A binder for this site on a metagenomic tail protein has to cover a β-sheet face where greasy isoleucine, methionine and valine side chains lie among carboxylates and exposed backbone groups. Burying the former is favorable, but taking water from the latter is costly unless they find new partners.

Target sequence: MASALNTEKIFSKIAIAMYDHDPGATTAIICSGDGGTTKNYVDMLSYGRFGVEAMLSVIGSSSGMTLLEIVACAATNFSSVVVVKTTGTIAADAVGDYAVLECTAEEIAQLATDNSAALRYAAARITCSNAGDECVVTYILAEPRFAYSGLTATTISA

Starting minibinder, 92 residues: SSEEEIEEKLEELEEELKNLSKEELEEVIRKIIRLKRMIVMYAKEEYEKAKKAGKSEGDARKIAIDINKKKNKKLKKLVKKFQKVAEKLNKQ

In silico complex, binder last:
């Protein structure tokens, strides 16, 4: 009996990375464990789909994550970004609250055309209400398209 | 205990990575994300216990930070190992 059926379905490309986000500020900071100095990003020439889950892991006081974005940039310094996806203003005010965003390389390519920019790199950019807030951020990458059945976007609950 | 369950799942994940197949990549990613959530929620539980026991906000926060640092460090090492294996599988 042949097992050839299993070999014919395997051309997907999947990757994952997990980062601490320690922003040290209340401004929007690219995913970083050191206040935005070392930026954690992905090269979207390699993957067709990029998903982000940002989960509040520490609160500095009574506040938390207020915004999650996927941003794209032509360079790895993320000095000039285009917003690809956004949650808009949210209230992730309890440890364990999280937000999820997902984009495709096609969406980034369209934005590259619209902005006359070579948008190659993407990252999570996170805004927190308190400099002491921290998140645990997961990047998930797929090619071809990867279904996020276990990581649906969830409204922040009380 | 939640800590024992987390440690057990970290060990299971590490073993699973030794013989990871391309077909298993999505399932293992889901396990990693579930485990991340379990760690954060465990730290939240310990924060709440500390507050209920009368500890200051600062002391309770430190407990949660320490738990997240220790457990997430272990998980992040496994995620790096997963990624190395996945990169090899993706080239095939």

All structures and binding outcomes here are computational estimates, and none has been measured. The binder meets the target through its second and third helices. Each design adds a mutation to the best so far, the incumbent, and replaces it only if predicted to bind better.

The first mutation, p.Arg37Phe, replaces a helix 2 arginine that forms a salt bridge with target Glu53 and rests against Met55 and Tyr98. This variant is predicted to lose affinity. Phenylalanine keeps only Met55, and binder Ile29 loses target Ile16. A neutral ring probably cannot substitute for a charge beside the carboxylate.

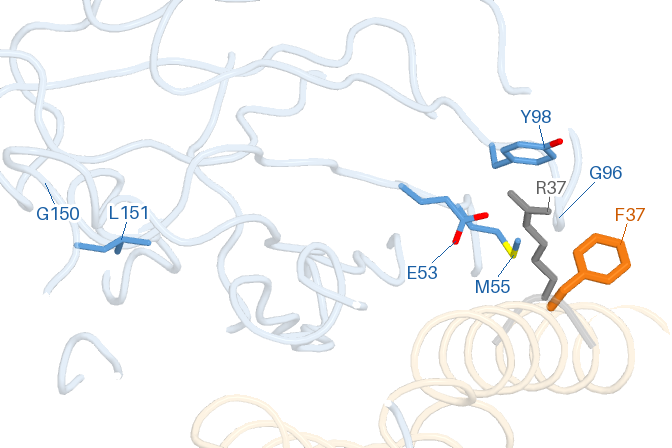
The p.Arg37Phe site, with the old side chain gray, the new one orange, and target residues including Glu53, Met55 and Tyr98 blue. The close-ups each come from a single predicted structure, whose polar contacts are dashed; the description keeps to bonds found in a majority of the models.

On helix 3, p.Asn68Ser shortens a residue that hydrogen-bonds to the backbone of target Ser57. In this model, it appears to leave the binder worse at binding. Serine only grazes target Ser57 and Val136, presumably too short to make the bond. Binder Lys36 also loses its hydrogen bond to the target's Glu53 backbone.

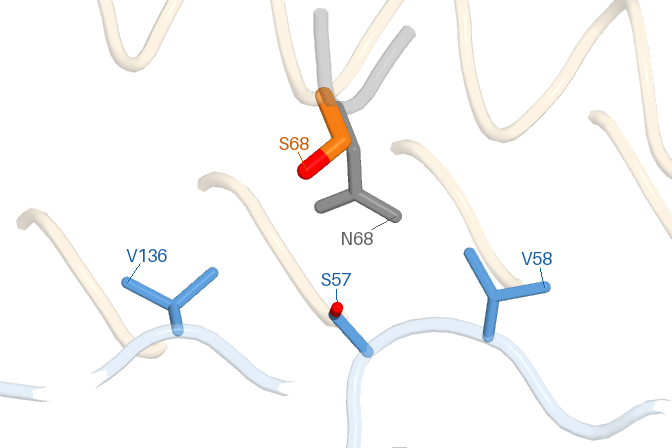
Mutation p.Asn68Ser beside target Ser57, Val58 and Val136.

Mutation p.Gln83Met replaces a helix 3 glutamine that touches target Ala15 and hydrogen-bonds to the Ile16 backbone. Where it is made, predicted affinity slips. Methionine keeps Ala15 but has no amide for the bond, which may explain the loss. Binder Leu25 and Ile29 also part from target Ile14 and Ile140, respectively, and Lys36 from the Glu53 backbone.

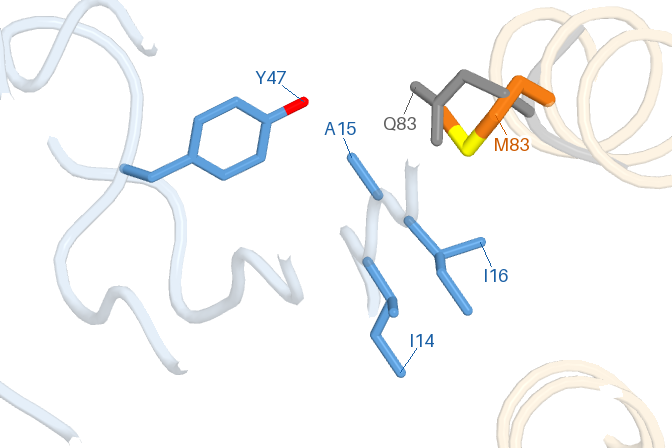
Mutation p.Gln83Met with target Ile14, Ala15 and Ile16.

In helix 2, p.Ile33Val trims a residue that just brushes target Glu53, Thr138 and Ile140. The calculation flags a possible affinity loss. Valine still skims Glu53 and Ile140, and such faint contacts do not clearly explain the result.

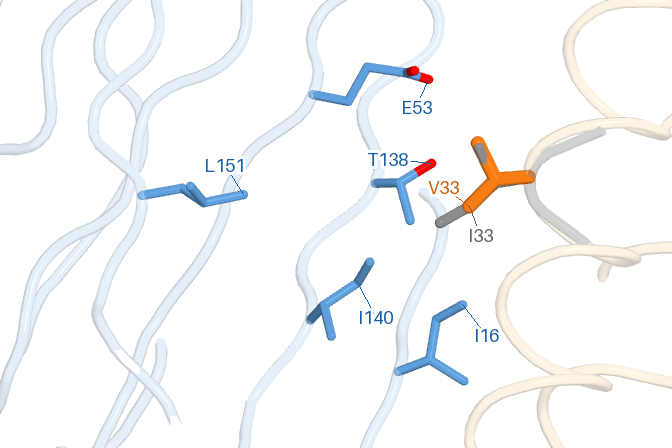
Mutation p.Ile33Val near target Glu53, Thr138 and Ile140.

Mutation p.Glu26Arg reverses a helix 2 charge at the fringe of target Ile14. Per the model, it probably leaves recognition intact, and the incumbent stays. Arginine makes the same glancing contact, although binder Lys36 loses its bond to the target's Glu53 backbone. Charge seems to matter little at this peripheral position.

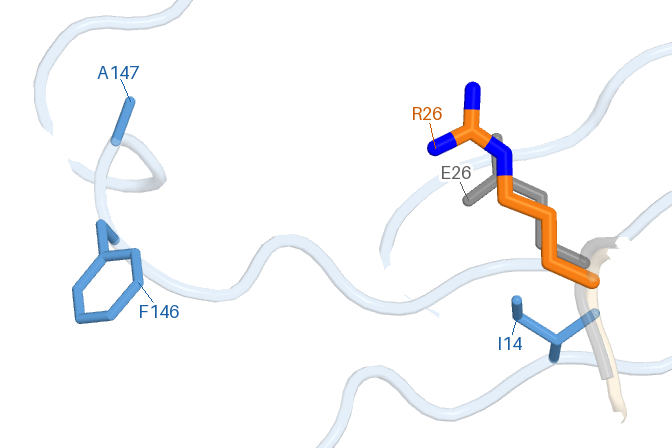
Mutation p.Glu26Arg near target Ile14, Phe146 and Ala147.

On helix 3, p.Arg61Phe replaces an arginine that reaches a target loop, hydrogen-bonding to the Ile59 backbone and lying against Gly60. The variant is expected to lose a great deal of affinity. No reliable bound arrangement emerges, so its contacts are unknown. A rigid ring with no hydrogen-bond donor plausibly suits exposed backbone poorly.

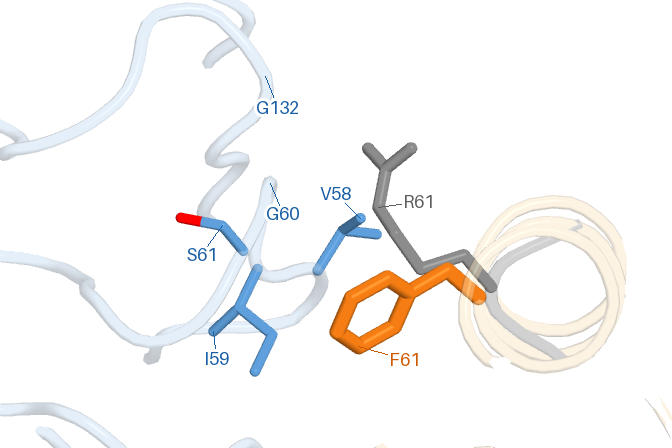
The p.Arg61Phe variant laid onto the earlier design's pose, by target Val58, Ile59 and Gly60.

Mutation p.Arg61Asn offers the same target residues, Ile59 and Gly60, a short amide instead. In this model, the binder appears to bind less well. Asparagine keeps the Ile59 bond but loses Gly60, and binder Lys36 lets go of the target's Glu53 backbone. The hydrogen bond alone seems insufficient without arginine's reach or charge.

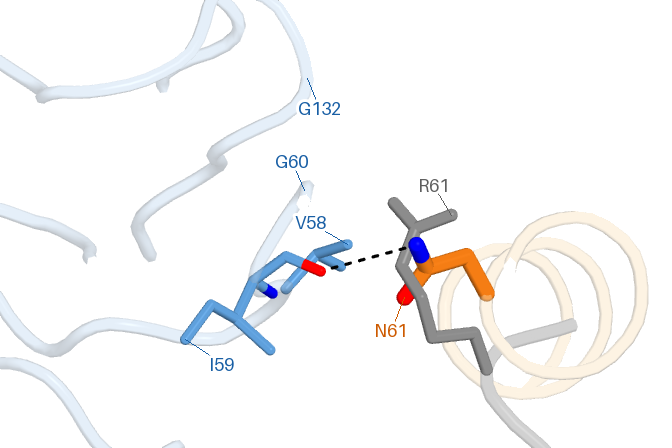
Mutation p.Arg61Asn beside target Ile59, Gly60 and Gly132.

A turn along helix 3, p.Ile65Phe enlarges the residue resting on target Val58. With this change, computed affinity falls. The ring still meets Val58, while binder Lys36 again loses its bond to the target's Glu53 backbone. The extra bulk finds no new partner and may disturb how the helices sit.

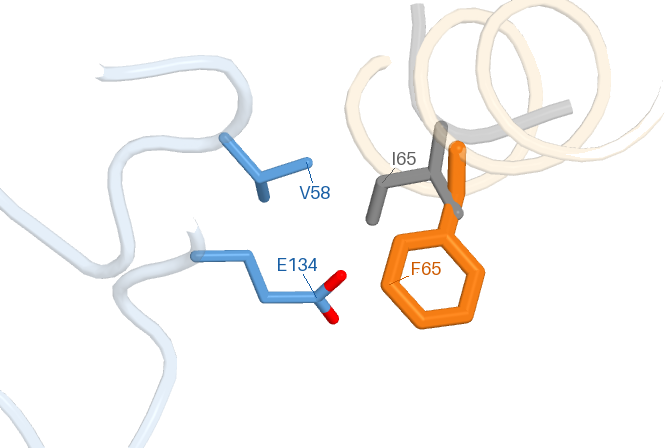
Mutation p.Ile65Phe with target Val58 and Glu134.

Mutation p.Arg61Asp puts an acid in place of the arginine contacting target Ile59 and Gly60. The prediction flags a possible large loss of affinity. The binder cannot be placed with confidence. Aspartate is short and cannot donate a hydrogen bond to a backbone carbonyl, a likely handicap at this loop.

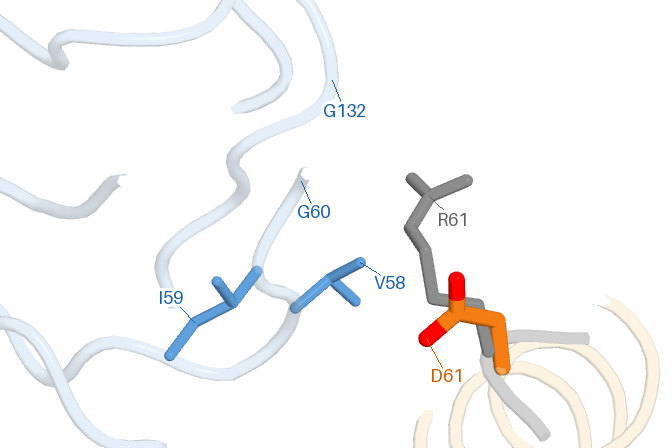
Mutation p.Arg61Asp near target Val58, Ile59 and Gly60.

With p.Arg61Met, a flexible, uncharged chain replaces that arginine at target Ile59 and Gly60. Per the model, this probably impairs recognition. Methionine settles against target Val58 instead, and binder Lys36 loses its Glu53 backbone bond. Taken together, the substitutions suggest that position 61 needs both length and a donor, perhaps with positive charge.

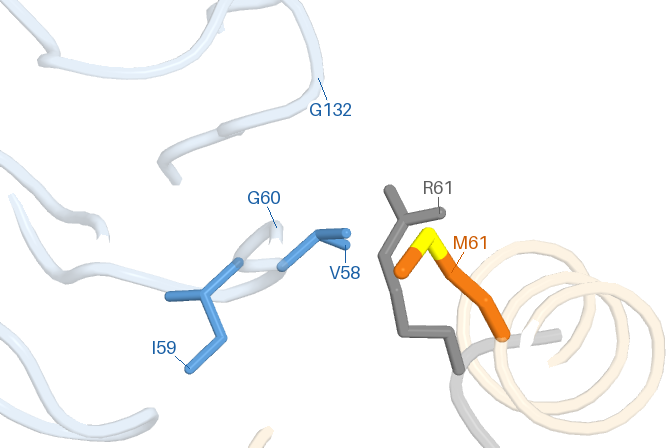
Mutation p.Arg61Met beside target Val58, Ile59 and Gly60.

Mutation p.Glu26Gly removes the helix 2 side chain that grazes target Ile14. The variant is predicted to keep the incumbent's affinity and is not carried forward. Glycine has no stable target contact, while binder Asn90 gains a hydrogen bond to the target's Ser12 backbone. As with arginine, the side chain at 26 appears to contribute little.

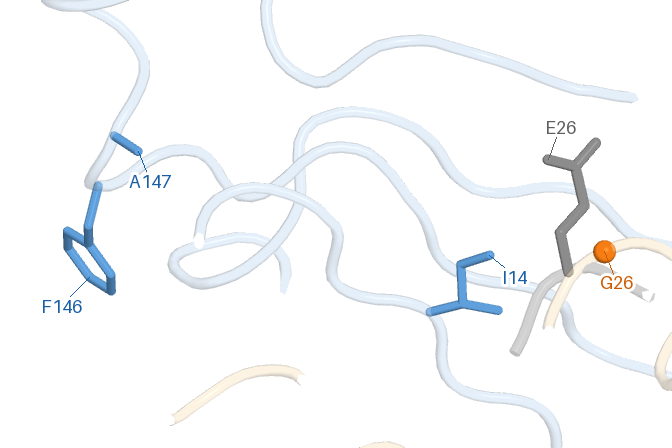
Mutation p.Glu26Gly near target Ile14, Phe146 and Ala147.

Mutation p.Lys36Ala cuts back a helix 2 lysine that lies against target Met18 and Val136, forms a salt bridge with Glu53, and hydrogen-bonds to Thr138 and the backbones of Glu53 and Val136. In this model, it appears to leave the binder better at binding, and this design becomes the incumbent. Alanine touches only Met18. Burying the lysine's charge may have cost more in lost hydration than its bonds repaid, so a well-connected residue need not be a helpful one.

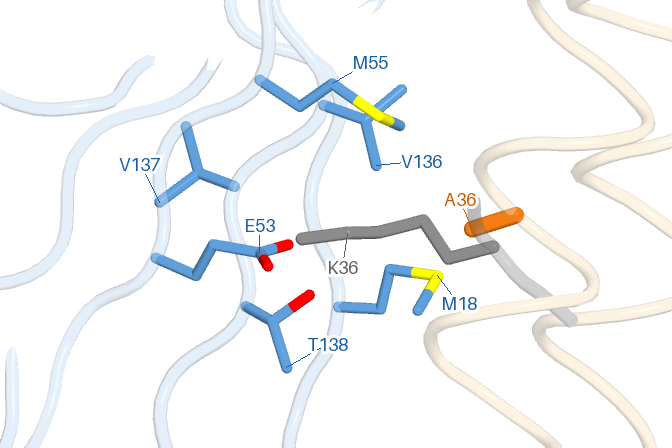
Mutation p.Lys36Ala among target Met18, Glu53, Val136 and Thr138.

On that background, p.Gln83Asn shortens the amide that touches target Ala15 and bonds to the Ile16 backbone. Where it is made, predicted affinity climbs, and the mutation is kept. Asparagine merely brushes target Ile14, while binder Ile65 gains target Glu134 and binder Arg37 loses Tyr98. The local contacts do not explain the gain, though a smaller residue might let the helices settle differently.

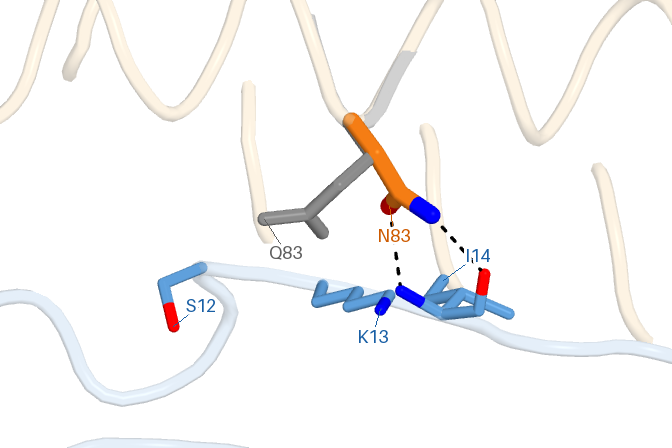
Mutation p.Gln83Asn by target Ser12, Lys13 and Ile14, with the old binder laid onto the new pose.

Mutation p.Asn83Trp swaps that asparagine, in light contact with target Ile14, for an indole. The model flags a possible steep drop in affinity. Tryptophan covers target Ala15, Ile16 and Ala17, and the binder shifts. Its Asn68 gains a bond to the target's Ser57 backbone and its Val79 reaches Ala17, but its Ile65 leaves Glu134. The bulk probably forces a poorer overall fit.

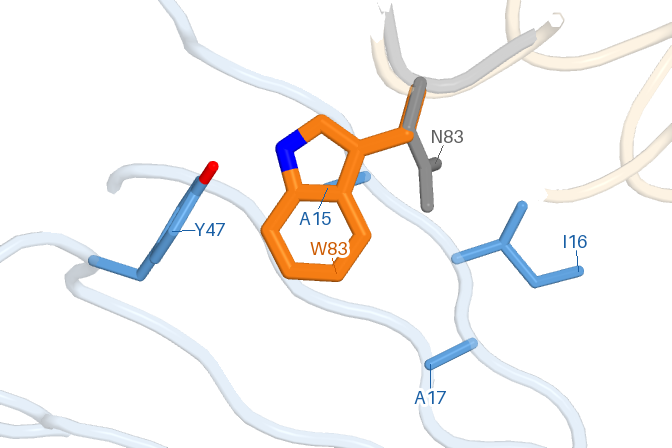
Mutation p.Asn83Trp by target Ala15, Ile16 and Ala17, with the old binder laid onto the new pose.

In helix 2, p.Ile29Phe enlarges a residue that sits on target Ile14 in the incumbent. Per the model, recognition probably suffers. The ring spans target Ile14, Ile16 and Ile140, but the binder moves, its Arg37 trading a hydrogen bond to the target's Gly96 backbone for the Glu53 salt bridge. The patch may be too shallow for a ring.

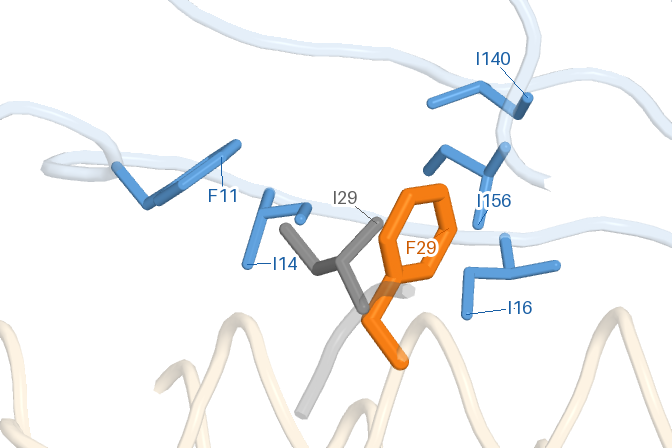
Mutation p.Ile29Phe among target Phe11, Ile14, Ile16 and Ile140.

Mutation p.Ile29Tyr replaces the same isoleucine on target Ile14 with a phenol. This variant is expected to lose affinity. Tyrosine leaves Ile14 for target Ile16 and Ile140, and binder Arg37 makes the same trade while regaining Tyr98. Both aromatic results suggest that a compact aliphatic chain fits better.

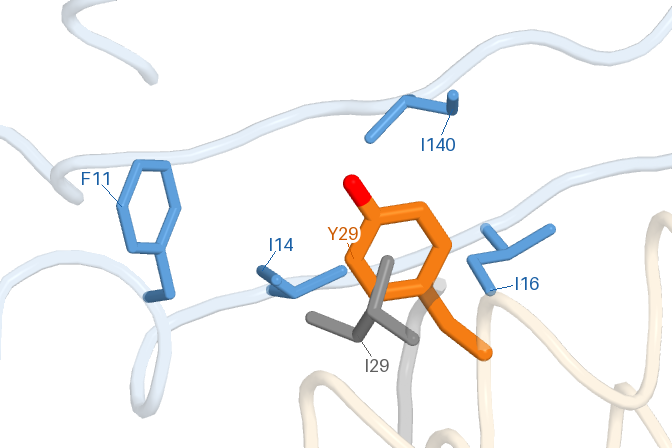
Mutation p.Ile29Tyr with target Phe11, Ile14, Ile16 and Ile140.

Near the end of helix 3, p.Asn90Ala removes an amide that now scarcely reaches target Ser12. In this model, binding appears to improve, making this design the incumbent. Alanine only skims target Ser12 and Lys13, so contacts offer little explanation. Its greater preference for helices may steady this end of the binder.

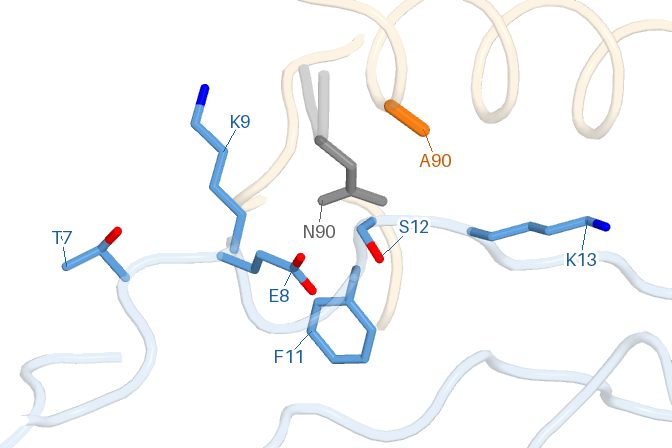
Mutation p.Asn90Ala near target Lys9, Ser12 and Lys13.

Mutation p.Arg37Val replaces the arginine that, in this incumbent, pairs with target Glu53 and lies along Met55 and Tyr98. Where it is made, modelled affinity slips. Valine retains only Met55, although binder Ile29 gains target Ile16 and binder Ala90 gains Lys13. As with phenylalanine, hydrophobic contact apparently cannot replace a long, charged side chain.

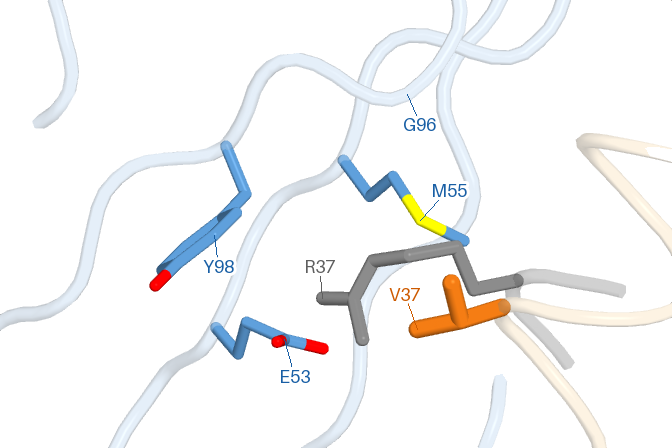
Mutation p.Arg37Val beside target Glu53, Met55 and Tyr98.

The best design overall is p.Lys36Ala/p.Gln83Asn/p.Asn90Ala, which has a confidently modelled interface and is predicted to bind far better than the start.

Its sequence: SSEEEIEEKLEELEEELKNLSKEELEEVIRKIIRLARMIVMYAKEEYEKAKKAGKSEGDARKIAIDINKKKNKKLKKLVKKFNKVAEKLAKQ

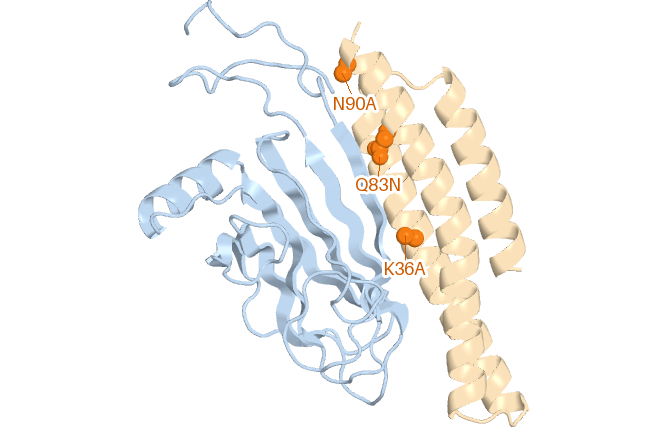
The final complex, with the target pale blue, the binder pale orange and the side chains of p.Lys36Ala/p.Gln83Asn/p.Asn90Ala as orange spheres.

The predictions favor a binder that covers this sheet with well-fitted hydrophobic side chains. From helix 2, Leu25 and Ile29 cover target Ile14, Ile29 also reaches Ile140, and Val40 meets Met55 and Ser57. From helix 3, Leu75, Val79 and Phe82 cover the target's Ile16 and Met18 patch, while Ile65 meets Val58 and Glu134.

Around these, the predictions favor long, basic side chains: binder Arg37 at target Glu53, and binder Arg61 at the backbones of target Ile59 and Gly132. Binder Lys76 pairs with target Asp20 and binder Lys44 rests on target Val95, though neither is varied here. Alanine is preferred at binder positions 36 and 90, isoleucine at 33, and asparagine at 68 and 83; in the final model, Asn83 touches target Ala15 and hydrogen-bonds to the Ile16 backbone. Position 26 appears tolerant. The predictions argue against a lysine at 36, replacing Arg37 or Arg61, and aromatic bulk at 29, 65 or 83, even when it adds contacts.